Substitutions in a nanobody against a type II secretion system F family protein

A helical arginine flanked by hydrophobic and aromatic side chains marked the site on the target, a type II secretion system F family protein from Vibrionaceae. All structures and binding effects described here were computed, and none was tested by experiment.

Target sequence, possibly a single domain: MAQLAANKIRYYRWRGVNQGGKKITGVTLGFQEQEVRAQLTEQMIQVKKIKRTNPSTLDKIRNQMKSSDVTAITRQLATMIESGVPIVQALKLMASSHHKAEVRAVLTQVNTQVEAGASLSKALKSSSPLFDNFYCDLVATGEETGYLGQVFVRLATYREKSDAKRCEAMRSEAMRSDAKRCEA

Starting nanobody: QVQLQESGGGLVQAGGSLRLSCAAAGRDFYVLSMGWFRQAPGKEREFVGTMDWLIDKTYYADSVKGRFIISRDNAKNTVYLQMNSLKPEDTAVYYCAARAYDLPRGRSLDYWGQGTQVTVSS

A model of the two together, with the target as the first chain:
């Protein structure tokens, strides 16, 4: 059965108690409250209160996943898979280290679904609209043929080339006013 | 939509060589594979060879293995067929074929060129 509800990342503000009995608070990104509770329990935090909240302007600037992040993620996956790193391990490494919280949450969701037996292409498609039909269909081909590494190399090259074209077009139209926004 | 344009056909003596090329032109597509078919007079169209664009792997019909070489130019969406040690039996119309992802439609489609004549004289 196809999923009917769109998966959207949410901000969760929470309050809890750590192993030392200290009260702590934080904001964690996730797709569902249950997921965020599980992450906090894994960190040995006893959650006392958790609720969904809206991102601040600063949160959006700091954490929002963008198309250029997909391009960078795609290159990193290509490099790791071509070096023999299994996809689940590659996703875990990237999810633990990315500086944007939304990227970490999206990659964690993808990895969780793959570990649960979903195909990588389906997991990507359900985790962010930035993984569009073309992206996911090529990944599906790589899964079916056993050539995921080469597919990610091709996707990375395609996206890097497309991003460069868009950046040049913006510079031509705006006479360089947007040049810094093309940094990815 | 993708248009395929073949070039390089002609007349050559047996034992000679000829190089065909085929360029995929258009917008909003991504090539998945490109290859060659041929049709001799009075015969059915037959597979010659293809290249998988994603994995850079080539496949050939037994009748041309070792004599024909497929290569590509990624920057130009162009596939080449180097035909060596040509025989009169290689005389045919050679068709370029491609499978390309149609980005607006969100699926792959198959495309055919118009064909180019190759004639190998004895």
């Amino acid at each position: 059965m196809a999923q009917l509800a769109a998966n959207k990342i949410r901000y969760y503000r929470w309050r809890g108690v750590n192993q030392g009995g200290k009260k702590i608070t934080g904001v964690t990104l996730g797709f569902q409250e249950q997921e965020v509770r599980a992450q906090l329990t894994e960190q040995m935090i006893q959650v006392k209160k958790i609720k969904r909240t809206n991102p601040s302007t600063l949160d959006k600037i700091r954490n929002q996943m963008k198309s250029s992040d997909v391009t960078a993620i795609t290159r990193q996956l290509a490099t790791m898979i071509e070096s023999g790193v299994p996809i689940v391990q590659a996703l875990k490494l990237m999810a633990s280290s990315h500086h944007k919280a939304e990227v970490r949450a999206v990659l964690t969701q993808v990895n969780t679904q793959v570990e649960a037996g979903a195909s990588l292409s389906k997991a990507l498609k359900s985790s962010s609209p930035l993984f569009d039909n073309f992206y996911c269909d090529l990944v599906a081909t790589g899964e079916e043929t056993g050539y995921l590494g080469q597919v990610f190399v091709r996707l990375a090259t395609y996206r890097e080339k497309s991003d460069a074209k868009r950046c040049e077009a913006m510079r031509s139209e705006a006479m360089r006013s947007d040049a810094k926004r093309c940094e990815a | 939509q993708v248009q395929l344009q073949e070039s390089g056909g002609g007349l050559v003596q047996a034992g000679g060589s000829l190089r065909l090329s085929c360029a995929a032109a258009g917008r909003d597509f991504y090539v998945l594979s490109m290859g060659w078919f041929r049709q001799a007079p009075g015969k059915e169209r037959e597979f010659v060879g293809t290249m998988d664009w994603l994995i850079d792997k080539t496949y050939y019909a037994d009748s041309v293995k070792g004599r024909f070489i497929i290569s590509r130019d990624n920057a130009k969406n162009t596939v080449y067929l180097q035909m060596n040690s040509l025989k009169p039996e290689d005389t045919a119309v050679y068709y370029c074929a491609a499978r390309a992802y149609d980005l607006p439609r969100g699926r792959s489609l198959d495309y055919w060129g118009q064909g180019t004549q190759v004639t190998v004289s004895s």

Numbering is sequential along each chain, with no antibody scheme applied. The arginine, target Arg154, hydrogen-bonded to the backbone of binder Trp53 and Leu54 in CDR2. Each candidate was made from, and compared with, the best design so far, called the baseline. All substitutions were in the binder.

The first candidate combined Leu54Met with Leu103Asn in CDR3. Leu54 had rested against target Leu138 and Arg154, and Leu103 against target Phe134. Predicted affinity was far lower, and the nanobody could not be placed reliably. A polar amide may have suited the phenyl ring poorly.

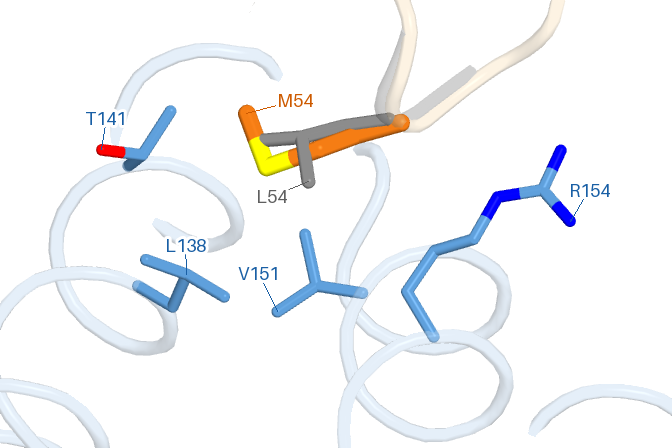
Leu54Met overlaid on the baseline pose, with the old side chain gray, the new one orange and target Leu138, Val151 and Arg154 blue. These views use one predicted model apiece and draw its polar contacts as dashes; the text goes by what most predictions agree on, which may be fewer bonds.

Leu54Met was then made alone, at the same contact with target Leu138 and Arg154. It scored below the baseline. Methionine kept these contacts and added target Val151, so its flexibility or shape may have offset the extra reach. The milder loss implicated Leu103Asn in the previous result.

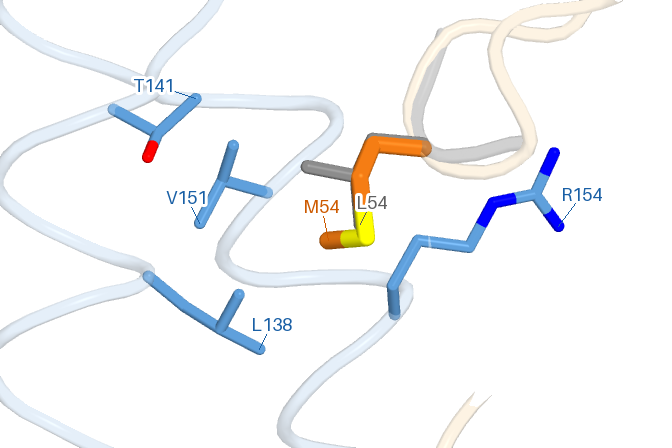
Leu54Met beside target Leu138, Val151 and Arg154.

Leu54Ile changed that leucine again, together with Pro104Asn at a CDR3 position without stable target contact. This candidate came out ahead in the prediction and became the baseline. Ile54 kept the Arg154 interactions and traded target Leu138 for Gln150 and Val151, while Asn104 stayed unengaged. Branching nearer the backbone may have fitted the helix better, although removing proline could also have helped.

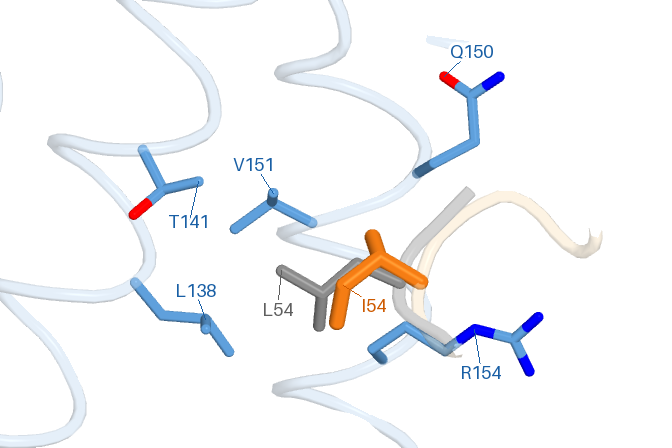
Leu54Ile among target Leu138, Gln150, Val151 and Arg154.

Ile55Ser altered a CDR2 residue lying against target Tyr147 and Gln150. Predicted affinity was lower. Serine retained only Tyr147, although binder Ile54 gained contact with target Leu138. The small polar side chain probably covered too little surface.

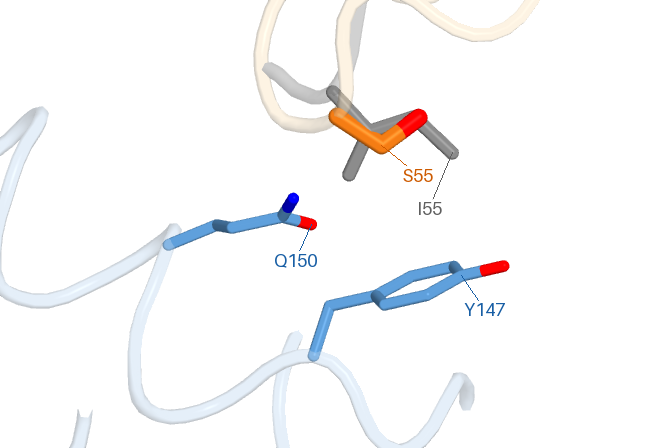
Ile55Ser beside target Tyr147 and Gln150.

Leu103Met, at the contact with target Phe134, was paired with Ser108Ala, at a CDR3 position lacking a consistent partner. The pair scored above the baseline and was carried forward. Met103 reached both Phe134 and target Tyr158, whereas Ala108 gained no partner. A longer, sulfur-containing chain plausibly suited the two rings, though neither substitution was tested alone.

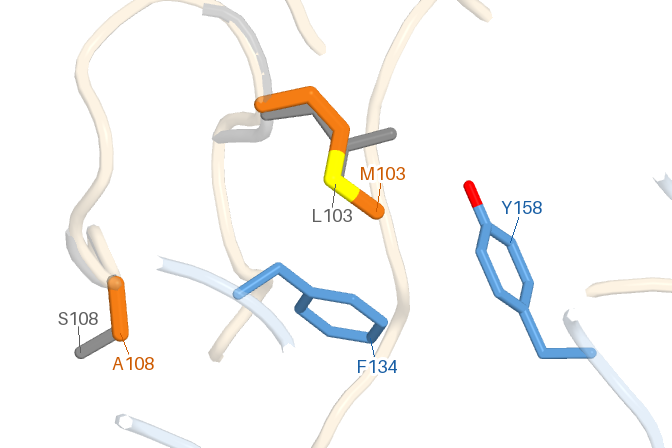
Leu103Met and Ser108Ala, with target Phe134 and Tyr158.

Next came Ile54Leu with Tyr101Asn. Ile54 had touched target Gln150, Val151 and Arg154. Tyr101, in CDR3, had lain against target Phe134 and Asp137, hydrogen-bonding to Asp137 and the target backbone at Asn133. The candidate fell far behind in the prediction and gave no dependable binding orientation. Asparagine was probably too short to replace tyrosine's ring and hydroxyl, but Leu54 may have contributed.

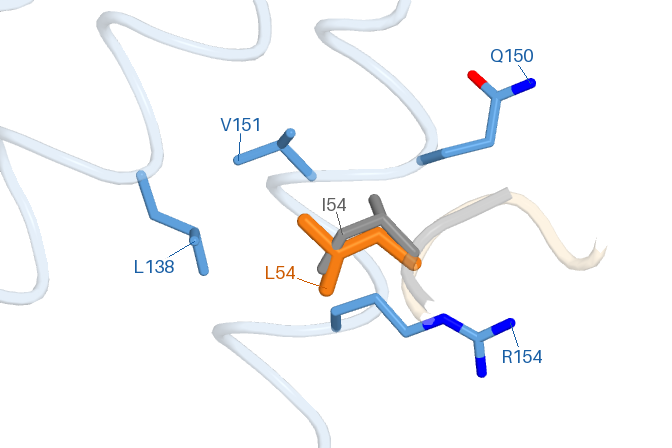
Ile54Leu overlaid on the baseline pose, near target Gln150, Val151 and Arg154.

Ile54Leu and Met103Leu restored two starting residues, one facing the target's Arg154 region and the other its Phe134 and Tyr158. Predicted affinity was much lower. Leu54 exchanged Gln150 and Val151 for Leu138, and Leu103 lost Tyr158. Because Asn104 and Ala108 remained, the earlier gains appeared to depend on Ile54, Met103 or both.

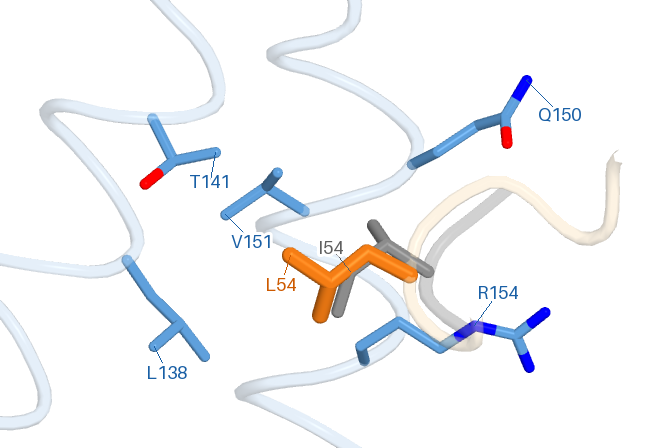
Ile54Leu among target Leu138, Gln150, Val151 and Arg154.

Gly106Ser added a side chain where CDR3 had only grazed target Asp137. Predicted affinity was higher, and the substitution joined the baseline. Ser106 settled against target Asn133 and hydrogen-bonded to it, suggesting that a small hydroxyl group matched this amide well.

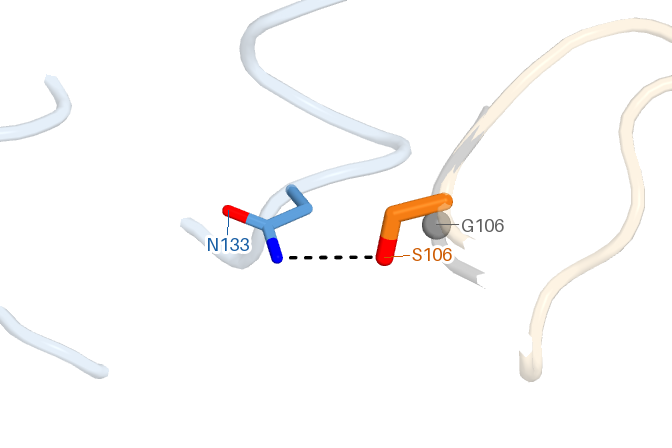
Gly106Ser beside target Asn133.

Ile54Leu and Ile55Thr changed the CDR2 pair covering target Tyr147, Gln150, Val151 and Arg154. The candidate scored far below the baseline. Leu54 again shifted to Leu138, Thr55 kept Tyr147 and Gln150, and binder Asp56 gained a salt bridge to Arg154. That bridge apparently did not compensate for altered packing and greater polarity at position 55.

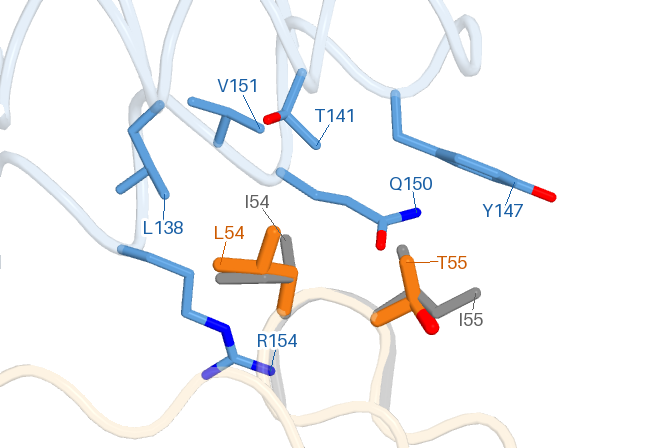
Ile54Leu and Ile55Thr, with target Leu138, Tyr147, Gln150 and Arg154.

Tyr101Leu and Met103Val replaced two residues that shared target Phe134, the first also bonding to Asp137 and the second touching Tyr158. Predicted affinity was far lower, and the modelled complex was too uncertain to assign contacts. Leucine's lack of a hydroxyl and valine's short reach were both plausible causes.

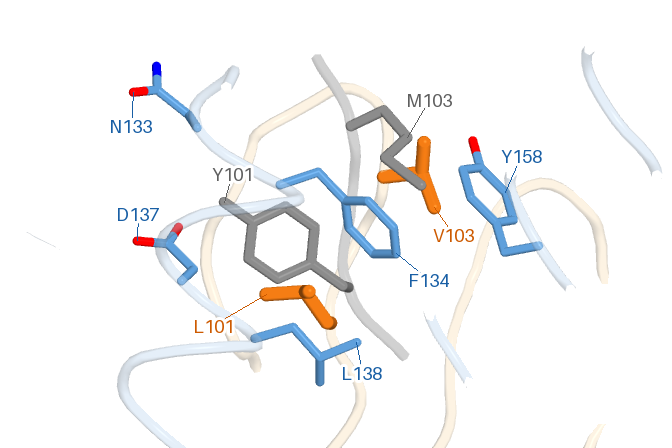
Tyr101Leu and Met103Val near target Phe134, Asp137 and Tyr158.

Ile54Val and Ser106Pro were made at the contacts with the target's Arg154 region and Asn133, respectively. They came out far behind in the prediction, without a trustworthy placement. Valine offers less packing surface, and proline removes the hydroxyl while constraining the loop, so either could have been responsible.

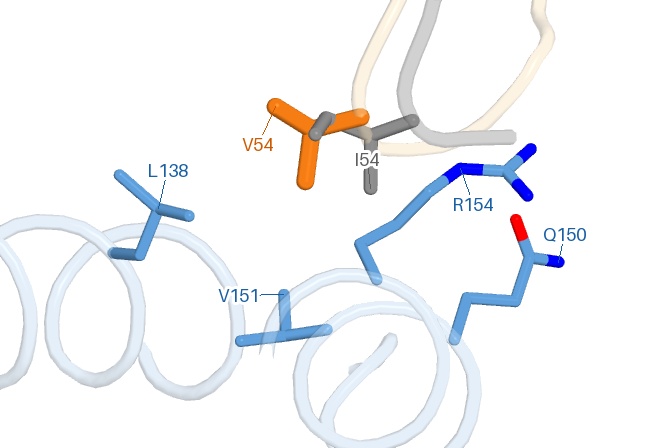
Ile54Val near target Gln150, Val151 and Arg154.

Leu32Ile changed a CDR1 residue that brushed target Leu138, and Ser106Ile changed the partner of target Asn133. This candidate scored far below the baseline. Ile32 held no lasting contact, and Ile106 touched Asn133 without hydrogen bonding. Losing that bond probably mattered, although an effect on CDR1 could not be excluded.

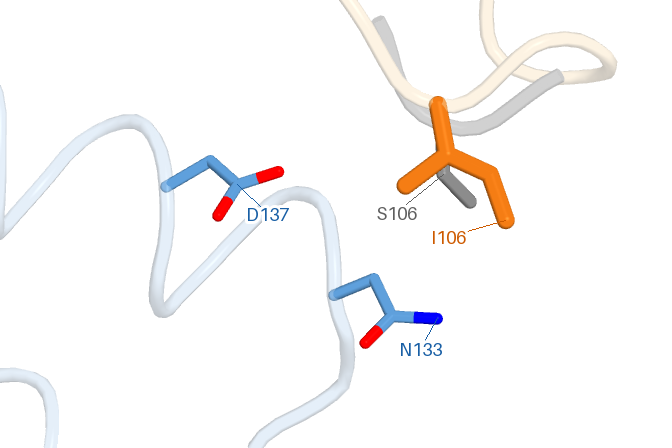
Ser106Ile beside target Asn133 and Asp137.

Tyr30Glu replaced a CDR1 ring nestled against target Phe134 and Tyr158. Predicted affinity was much lower, and no reliable complex emerged. This single substitution suggested that the aromatic patch favored a broad ring over a charged carboxylate, which is costly to bury.

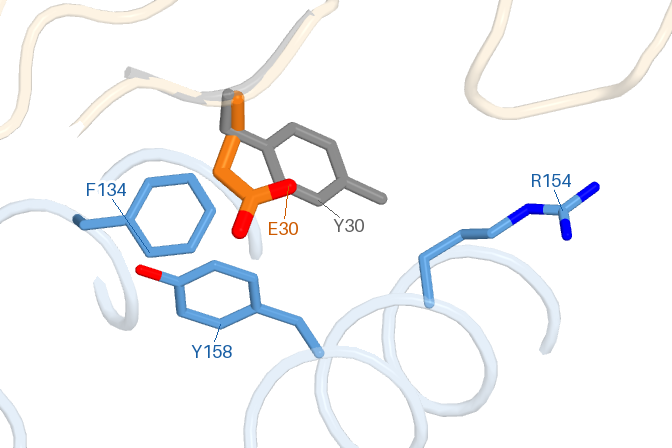
Tyr30Glu overlaid on the baseline pose, near target Phe134, Arg154 and Tyr158.

Asp56Gln, at a marginal CDR2 contact with target Arg154, accompanied Ser106Asn, at the bond to target Asn133. The pair fell far behind in the prediction, leaving the binding geometry unresolved. Removing negative charge near the arginine or enlarging residue 106 might have explained this.

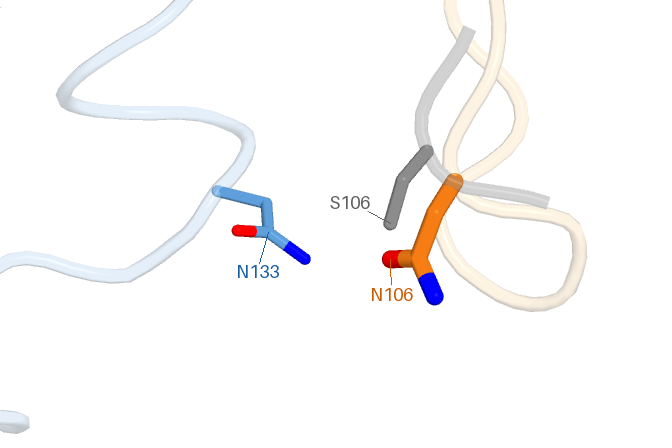
Ser106Asn overlaid on the baseline pose, beside target Asn133.

Tyr30Gln and Tyr101Thr exchanged both tyrosines adjoining target Phe134, which also met Tyr158 and Asp137, respectively. The candidate scored far below the baseline and could not be positioned with confidence. Smaller polar residues presumably could not reproduce the aromatic packing.

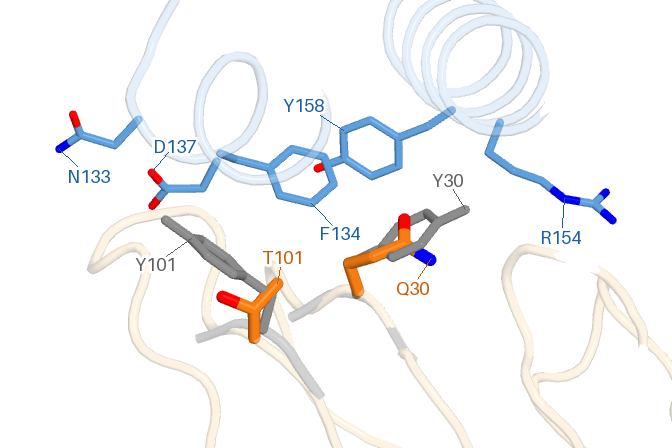
Tyr30Gln and Tyr101Thr overlaid on the baseline pose, near target Phe134, Asp137 and Tyr158.

Ile55Arg was combined with Met103Leu. The old residues had covered target Tyr147 and Gln150, and target Phe134 and Tyr158, respectively. Predicted affinity was far lower. Arg55 kept only Tyr147 and Leu103 only Phe134, so reduced packing in both loops was a likely cause.

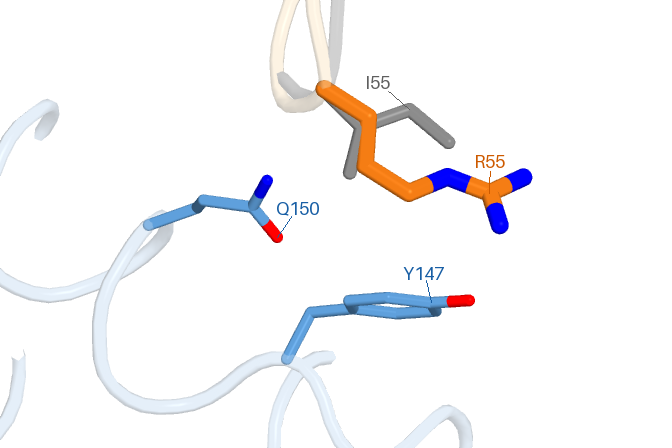
Ile55Arg beside target Tyr147 and Gln150.

Ile54Leu and Ile55Val again altered the pair facing target Tyr147, Gln150, Val151 and Arg154. They came out behind in the prediction. Leu54 held only Arg154, Val55 kept Tyr147 and Gln150, and binder Lys57 gained a hydrogen bond to Tyr147. The loss was smaller than with Leu54 and the similarly sized Thr55, suggesting a preference for nonpolar character at position 55.

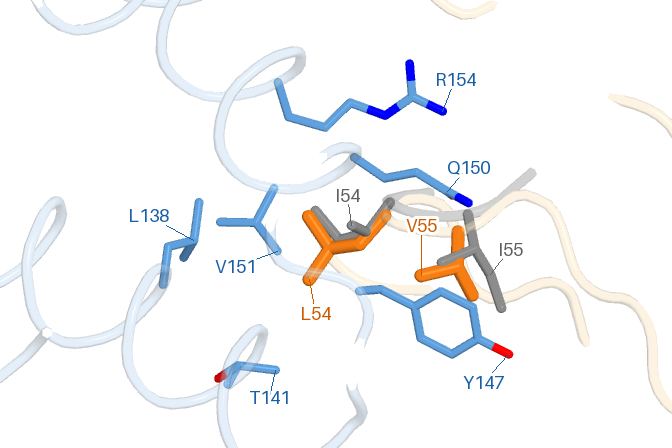
Ile54Leu and Ile55Val, with target Tyr147, Gln150, Val151 and Arg154.

Ile54Leu was also paired with Ser106Asn, changing the residues at the target's Arg154 region and Asn133. This candidate scored far below the baseline. Leu54 gave up Gln150 and Val151 for Leu138, and Asn106 touched Asn133 without a hydrogen bond. Both changes probably contributed, and polarity alone seemed insufficient to preserve the bond.

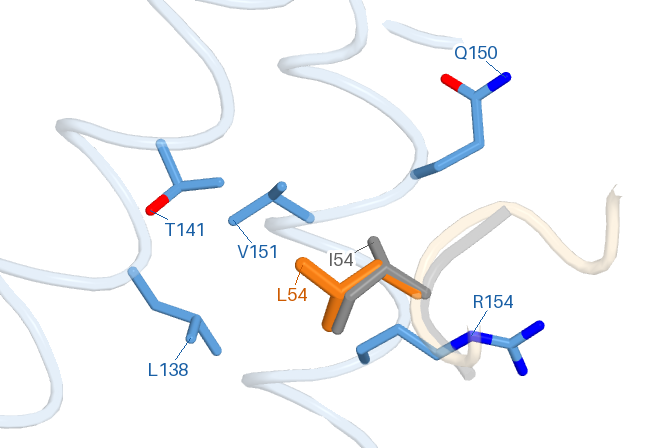
Ile54Leu with target Leu138, Gln150, Val151 and Arg154.

The best design carried Leu54Ile, Leu103Met, Pro104Asn, Gly106Ser and Ser108Ala. Its predicted affinity was far higher than that of the starting nanobody, and its interface was modelled with confidence.

Final nanobody: QVQLQESGGGLVQAGGSLRLSCAAAGRDFYVLSMGWFRQAPGKEREFVGTMDWIIDKTYYADSVKGRFIISRDNAKNTVYLQMNSLKPEDTAVYYCAARAYDMNRSRALDYWGQGTQVTVSS

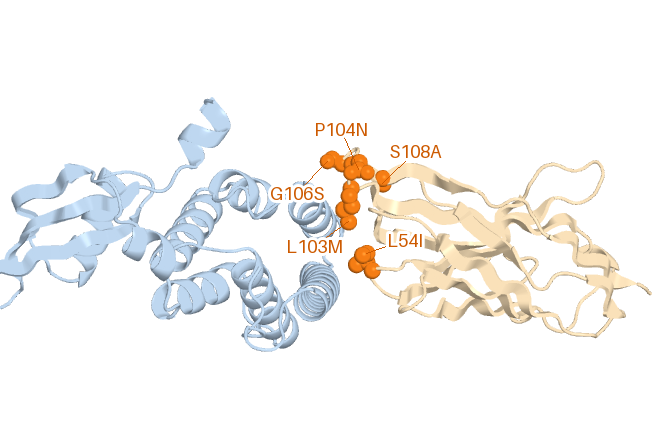
The final complex, with the target pale blue, the binder pale orange and side chains differing from the start as orange spheres.

Overall, the predictions favored a binder that covered two neighboring patches. Around target Phe134 and Tyr158, they preferred the rings of binder Tyr30 and Tyr101 and the long nonpolar chain of Met103. Hydrogen bonds bordered this patch, from Tyr101 to target Asp137 and from the small Ser106 to target Asn133. From target Tyr147 to Arg154, they favored branched hydrophobic isoleucines at binder positions 54 and 55, with the backbone of residues 53 and 54 bonded to Arg154. Any contribution from Asn104 or Ala108 remained unresolved.

Single substitutions argued against glutamate at binder position 30, methionine at 54 and serine at 55. Combined substitutions argued, less directly, against leucine or valine at 54, polar or charged residues at 55, removing Tyr101, shortening Met103, and proline or larger side chains at 106. An added salt bridge or hydrogen bond did not rescue predicted affinity when the CDR2 packing was disturbed.